How do you grip a surface that mixes histidines, opposite charges and residues with hardly any side chain? That is the problem posed by this site on 6-carboxy-5,6,7,8-tetrahydropterin synthase. A binder has to fit closely over glycine and alanine while also accommodating the aspartates and arginine nearby.

The target sequence: MKLGYIEHMDCAHFLPGHAKCGVLHGHTYKVEVIIEGENKTGMIMDFADMKQTIRTVLAQYDHRALNDFLEYPSVENICEMLHKRFREKWSFNFTVRVWEGEGKWAEL

The starting design, an 80-residue minibinder: GRKYNYDVSINLRPKKGTDLIVVTILIFRQKKTPSGEYDYSLRSFAFAKRYEAKLTEKNLKKAEKIAEEALKKVIEEDEQ

Backbone model:
């Protein structure tokens, strides 16, 4: 069974050397976290606990330029970075999908 | 009231190995709903500026002035 939760962060970024994305601009990134588990007790994970951990991770990046953390903050590299931060918090299996706008996403 | 709520931020970060800070100024806007509920699909990017400066009172006041002037322009454009 899968359990999902969505949070957001407002960030700026630019892609050094890219013809169009090389100028600083911003997105409201949607960060979707999906946990796979068994419904043994009627609950895989408390949503309040899930929300708190996700907000703790995202607070490091929210309202900042992602270039402070990544040389090339493409949606792929942002997704990898966030997955690593969540792996530091959780040992169980999970998936992270990062949306850059309505139709662009990366998942790990 | 206005069409949007505005989220204005100034982030200051030390640039390692220097006496400089990196200043990041962001403005995002949130379209108001009739119910007053927050809906992130109605949130959009409005302004960003990132630059380096020495950490001084003068440069901190300059960052505040840049943010204030940027917000005024964003509001004027949104209300046209």
């Amino acid at each position: 069974m899968k359990l999902g939760y969505i949070e957001h962060m407002d960030c700026a970024h630019f892609l050094p050397g890219h013809a169009k994305c090389g100028v600083l601009h911003g997105h409201t990134y949607k960060v979707e976290v999906i946990i796979e588990g068994e419904n043994k007790t009627g609950m895989i994970m408390d949503f309040a606990d899930m929300k708190q951990t996700i907000r703790t991770v995202l607070a490091q990046y929210d309202h900042r330029a992602l270039n402070d953390f990544l040389e090339y903050p493409s949606v792929e590299n942002i997704c990898e970075m966030l997955h690593k931060r969540f792996r530091e918090k959780w040992s169980f299996n999970f998936t992270v999908r990062v949306w850059e706008g309505e139709g662009k996403w990366a998942e790990l | 009231g206005r069409k949007y709520n505005y989220d204005v931020s100034i982030n200051l970060r030390p640039k390692k190995g220097t006496d400089l800070i990196v200043v990041t100024i962001l403005i995002f806007r949130q379209k108001k709903t009739p119910s007053g509920e927050y809906d992130y699909s109605l949130r959009s990017f409005a302004f960003a500026k990132r630059y380096e400066a020495k950490l001084t009172e003068k440069n901190l006041k300059k960052a505040e002035k840049i943010a204030e002037e940027a917000l005024k322009k964003v509001i004027e454009e949104d209300e046209q």

The binder meets the target with three strands and a loop. Each step edits the best design so far, called the template, and is compared with it. Structures and outcomes alike are computed, so every verdict is a prediction, not an assay result.

Problem: True or false: F45V strengthens predicted binding to the target.

Solution: False; predicted binding gets far weaker, and the edit is dropped. Phe45, on the binder's third strand, rests against target His25 and Gly26, whereas valine reaches only Gly26. Binder Phe28 also trades its contacts with target Gly26 and His27 for His63, so removing one ring seems to unsettle another.

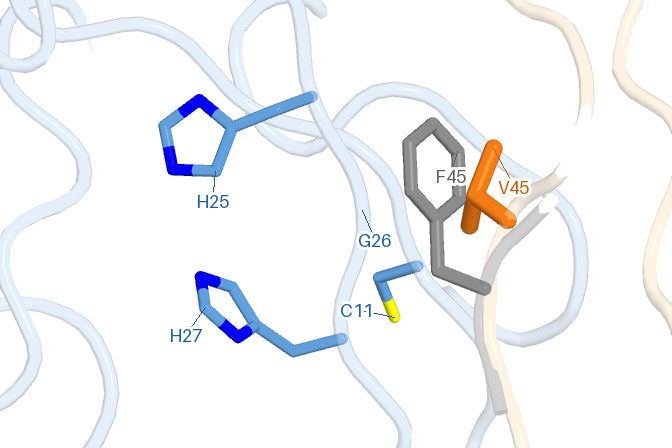
F45V beside target Cys11, His25, Gly26 and His27, with the old side chain gray, the new one orange and target residues blue. The close-ups each come from a single predicted structure, whose polar contacts are dashed; a bond that most other predictions lack is treated as absent in the text.

Problem: True or false: R13V would cost the binder some of its predicted binding.

Solution: False; it gains in the model, and R13V enters the template. Arg13, on the binder's first strand, forms a salt bridge with target Asp68, while valine only grazes target Arg64 and Asp68. Binder Arg50 also pairs with Asp68, so a second arginine may be unnecessary. Elsewhere, binder Phe28 picks up target Cys11, and Arg50 meets target Leu24.

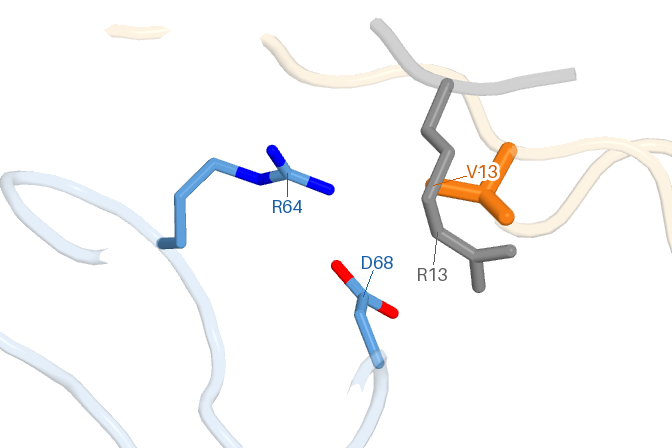
R13V with target Arg64 and Asp68.

Problem: Does F28W improve modelled recognition of the target?

Solution: No; modelled recognition is about the same, so Phe28 stays on the binder's second strand. Both rings cover target Asp10, Cys11 and Gly26, but tryptophan exchanges His27 for His63. Binder Ser9 gains a hydrogen bond to the His63 backbone and binder Val13 settles against target Asp68, without a net benefit.

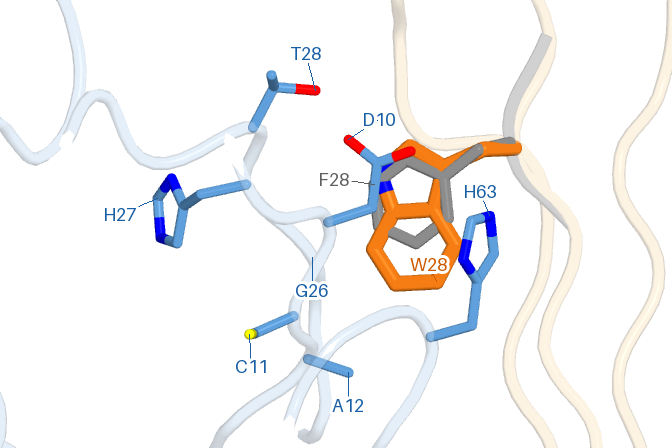
F28W among target Asp10, Cys11, Gly26, His27 and His63.

Problem: By your best estimate, does F47Y strengthen, weaken or preserve predicted binding?

Solution: It preserves it, by this prediction, and the template is unchanged. Although position 47 lies on the binder's third strand, neither ring keeps a lasting contact with the target, so the added hydroxyl has no evident partner there.

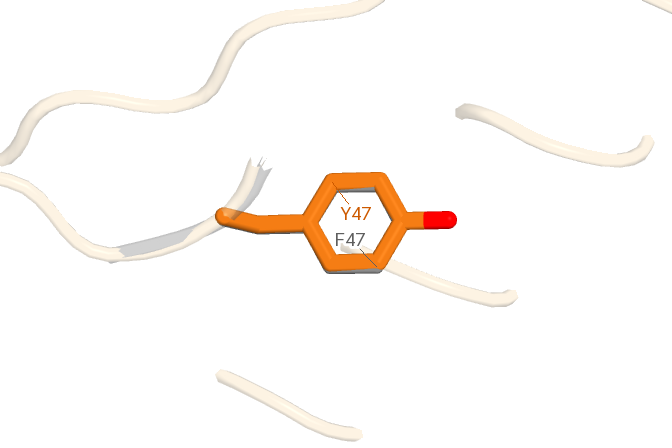
F47Y, with no target residue near enough to draw.

Problem: True or false: A48G tightens computed binding.

Solution: True, computed binding improves, and the edit is kept. Ala48, on the binder's third strand, leans on target Leu24, which glycine scarcely reaches. Binder Ser9 gains a hydrogen bond to the backbone of target His63, and binder Val13 closes on target Asp68, while binder Phe28 and Arg50 let go of target His27 and Leu24, respectively. Removing the methyl group may let the strands settle differently.

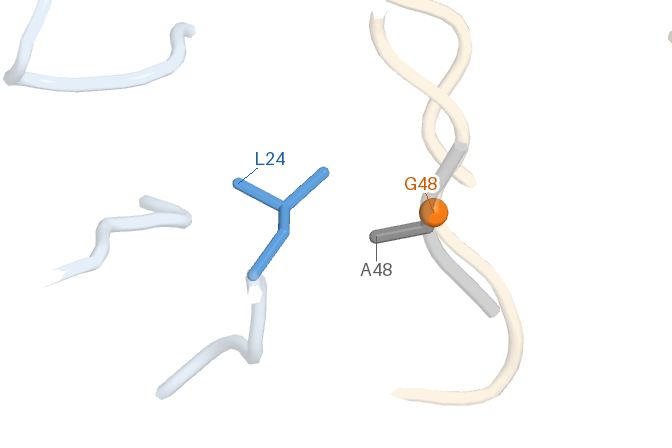
A48G next to target Leu24.

Problem: True or false: F45S is expected to cost the binder some binding.

Solution: True, the expected loss is large, and binder Phe45 stays. Like valine, serine holds on to target Gly26 but loses His25. A greasy replacement and a polar one both do badly, which suggests that the ring's reach and flat face are what matter.

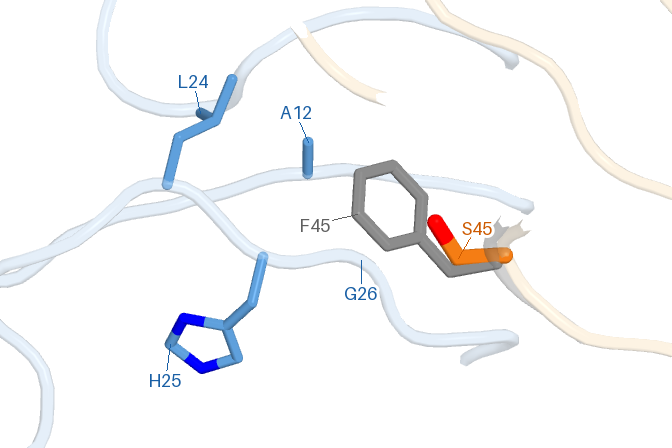
F45S with target Ala12, Leu24, His25 and Gly26.

Problem: Does R50S confer better predicted recognition?

Solution: No, predicted recognition worsens sharply, so the template keeps Arg50. This third-strand arginine supplies the remaining salt bridge to target Asp68, whereas serine merely brushes target Leu24 and Ala65. Binder Ser9 and Asn11 also lose hydrogen bonds to the backbone of target His63. Some new packing appears elsewhere, but apparently cannot replace these polar links.

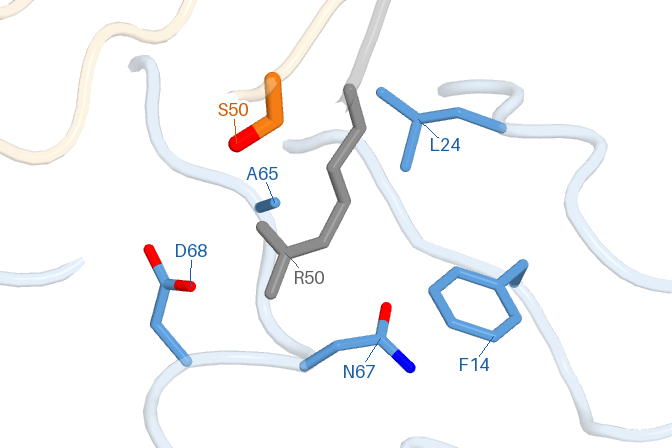
R50S near target Phe14, Leu24, Ala65, Asn67 and Asp68.

Problem: Would you expect D7L to strengthen, weaken or preserve modelled binding?

Solution: Modelled binding is preserved, and the edit is not adopted. Asp7, on the binder's first strand, touches target His63 and sits near the like charge of target Asp10. Leucine keeps the contact and removes that repulsion. Any benefit may be offset as binder Asn11 loses its hydrogen bond to the His63 backbone and binder Phe28 leaves target Gly26.

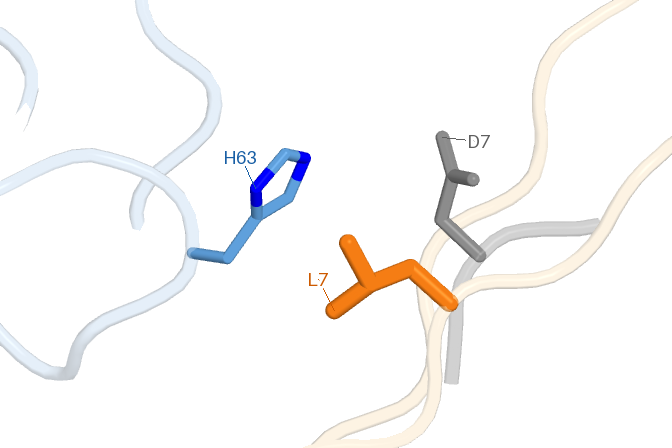
D7L beside target His63.

Problem: True or false: L26K increases predicted affinity.

Solution: False; predicted affinity falls steeply, and Leu26 remains. From the binder's second strand, this leucine nestles against target Ala12, His63 and Arg64. The lysine variant cannot be placed reliably on the target, so its contacts are unknown. The cost of burying a charge near a target arginine is a plausible explanation.

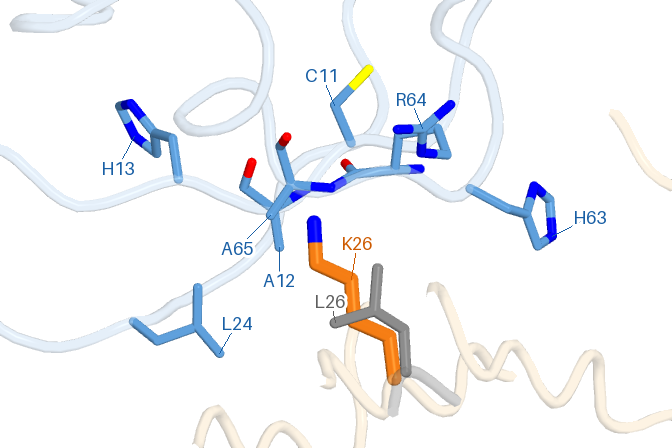
L26K laid onto the earlier design's pose, with target Ala12, His63, Arg64 and their neighbours.

Problem: True or false: F45Y would sacrifice some computed binding.

Solution: False; computed binding is retained, though with no gain the template keeps Phe45. Tyrosine lies against target His25 and Gly26 just as phenylalanine does. Set beside valine and serine, it supports the inference that this position needs an aromatic ring, with the hydroxyl optional.

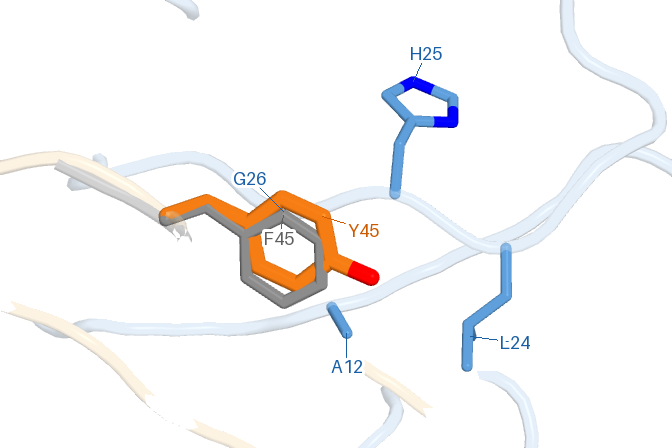
F45Y with target Ala12, Leu24, His25 and Gly26.

Problem: Does Y40P improve recognition in the model?

Solution: Yes, modelled recognition improves, and Y40P joins the template. Both residues touch target His8 from the binder's loop. With proline, binder Tyr38 also reaches His8, and binder Arg43 presses against target Asp10. Proline restricts the backbone, so it may hold the loop in a shape that helps its neighbours.

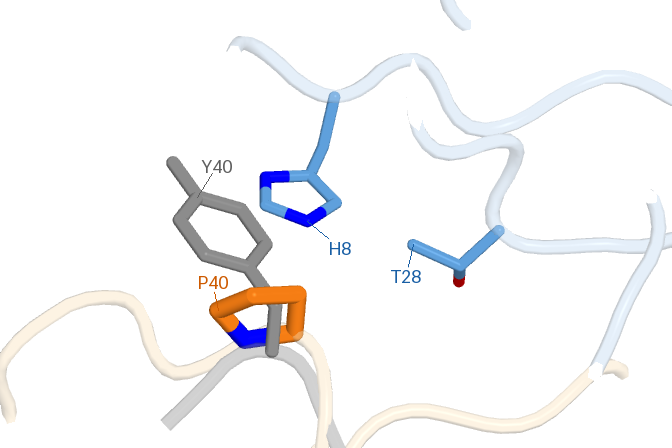
Y40P near target His8 and Thr28.

Problem: What is your estimate for S9D/F28W: stronger, weaker or unchanged predicted binding?

Solution: Stronger, by this prediction, and both edits are carried forward. On the binder's first strand, Ser9 only skims target His63, while Asp9 lies against it and forms a hydrogen bond. Binder Trp28 keeps target Asp10, Cys11 and Gly26 and adds His27 and His63.

Further afield, binder Tyr38 gains packing and a hydrogen bond with target Asp10, binder Phe45 reaches target Ala12, and binder Asp7 no longer crowds the charge of Asp10. F28W alone is neutral on an earlier template, but S9D is not tested alone, so the gain belongs to the pair.

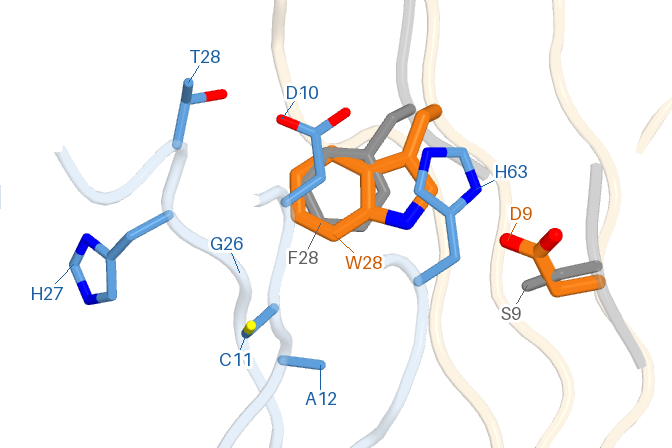
S9D/F28W among target Asp10, Cys11, Gly26, His27 and His63.

Problem: True or false: N11D strengthens modelled binding.

Solution: False; modelled binding is essentially unchanged, and Asn11 stays on the binder's first strand. Asparagine rests against target Arg64, and aspartate turns that contact into a salt bridge. Pairing charges means giving up some of their hydration, which may cancel the attraction here.

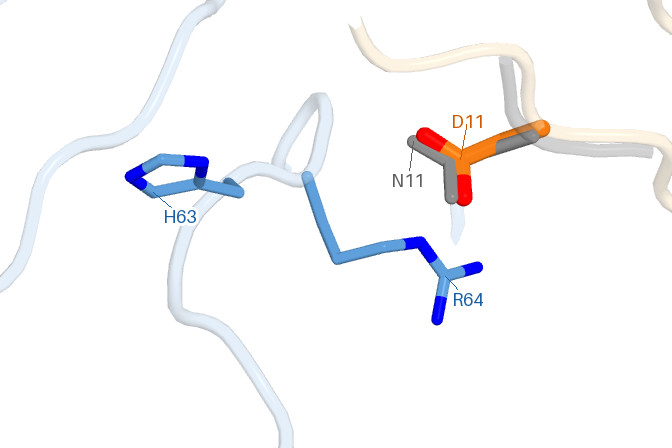
N11D beside target His63 and Arg64.

Problem: True or false: D9L would give up some predicted binding.

Solution: True, predicted binding drops, so the template keeps Asp9. Leucine still touches target His63, but its side chain cannot form a hydrogen bond. Binder Asp7 switches from packing against that histidine to hydrogen bonding with it, apparently without making up the difference. Position 9 seems to benefit from a polar partner for the histidine.

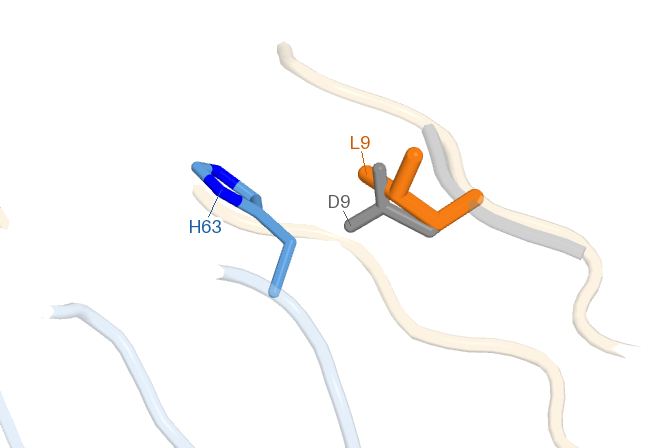
D9L next to target His63.

Problem: Does Y38K bring better computed recognition of the target?

Solution: No, computed recognition worsens, and the edit is discarded. Tyr38, in the binder's loop, lies against target His8 and Asp10 and hydrogen bonds to the latter. Lysine looks like a natural match for an aspartate, yet it finds no stable contact. The rigid ring probably provides packing and positions its hydroxyl in a way a flexible chain cannot copy.

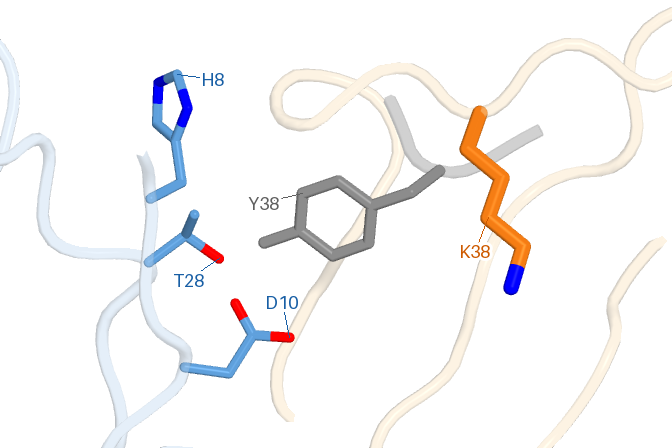
Y38K with target His8, Asp10 and Thr28.

Problem: Is V13I/R43H predicted to strengthen, weaken or preserve binding?

Solution: It is predicted to weaken binding greatly, and neither edit is kept. Binder Ile13 touches target Asp68 as valine does. On the binder's third strand, His43 offers target Asp10 only a hydrogen bond in place of arginine's packing and salt bridge, and binder Tyr38 loses its packing there too. The contacts point toward R43H, but no variant separates the two edits.

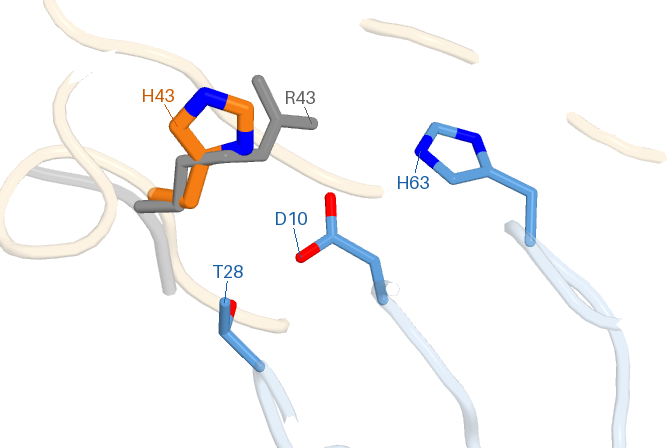
R43H near target Asp10, Thr28 and His63.

Problem: True or false: N11I raises computed affinity.

Solution: False; computed affinity holds about level, and the template keeps Asn11. Isoleucine sits against target Arg64 much as asparagine does. Arginine has a hydrocarbon stem as well as a charged tip, which may explain why it accepts either neighbour.

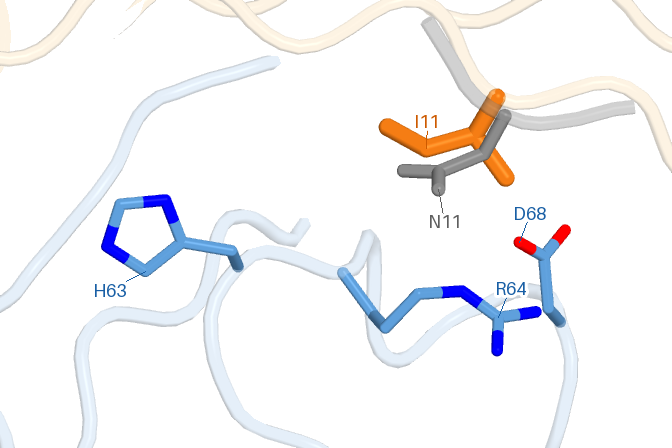
N11I with target His63, Arg64 and Asp68.

Problem: True or false: N11S would cost some binding in the model.

Solution: False; modelled binding is retained, and the template stands. Serine replaces packing against target Arg64 with a hydrogen bond, while binder Arg43 loses its packing against target Asp10. With amide, acid, hydrocarbon and hydroxyl all faring alike, binder position 11 appears permissive.

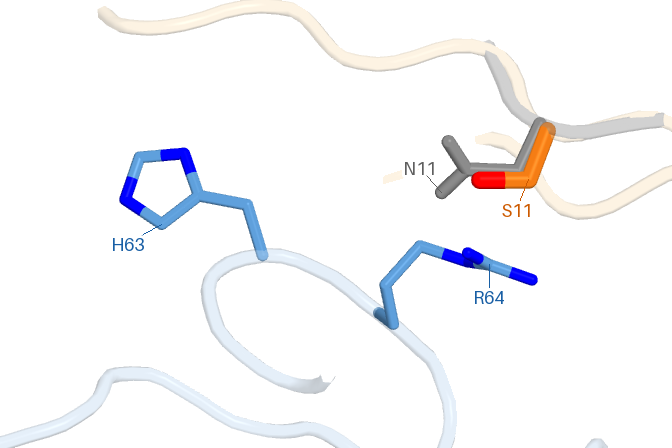
N11S beside target His63 and Arg64.

The best design overall carries S9D/R13V/F28W/Y40P/A48G. Its predicted binding is far better than the starting design's, and its interface is modelled with confidence.

Its sequence: GRKYNYDVDINLVPKKGTDLIVVTILIWRQKKTPSGEYDPSLRSFAFGKRYEAKLTEKNLKKAEKIAEEALKKVIEEDEQ

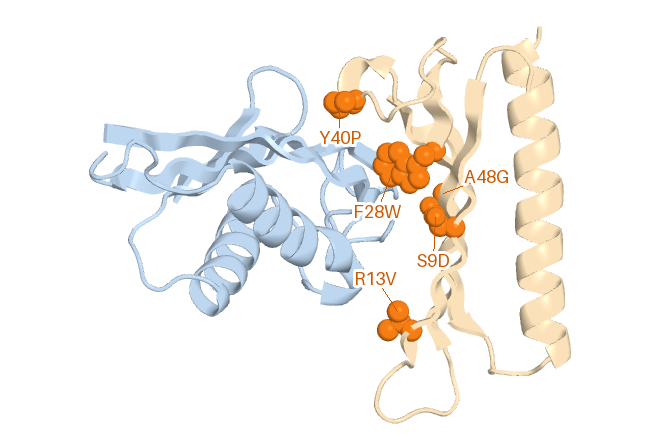
The final complex, with the target pale blue, the binder pale orange and side chains that differ from the start as orange spheres.

What does this target want from a binder? The predictions favor broad, nonpolar side chains over its small residues. Binder Leu26 meets target Ala12 and Arg64, and a ring at binder position 45, phenylalanine or tyrosine, covers target His25 and Gly26. Another ring at binder position 28 spans target Asp10, Cys11 and Gly26, and the best version pairs tryptophan there with binder Asp9, which hydrogen bonds to target His63.

Around that patch, the predictions favor one arginine for each target aspartate: binder Arg50 for Asp68 and, less certainly, binder Arg43 for Asp10. In the binder's loop, Tyr38 and Pro40 suit target His8, with the tyrosine also engaging Asp10. Smaller residues do well at two binder positions, valine at 13 and glycine at 48, while positions 7, 11 and 47 tolerate the replacements tried.

The binder edits to avoid, by these predictions, are lysine at 26 or 38, a small side chain at 45, leucine at 9, and any that leave either target aspartate without its arginine.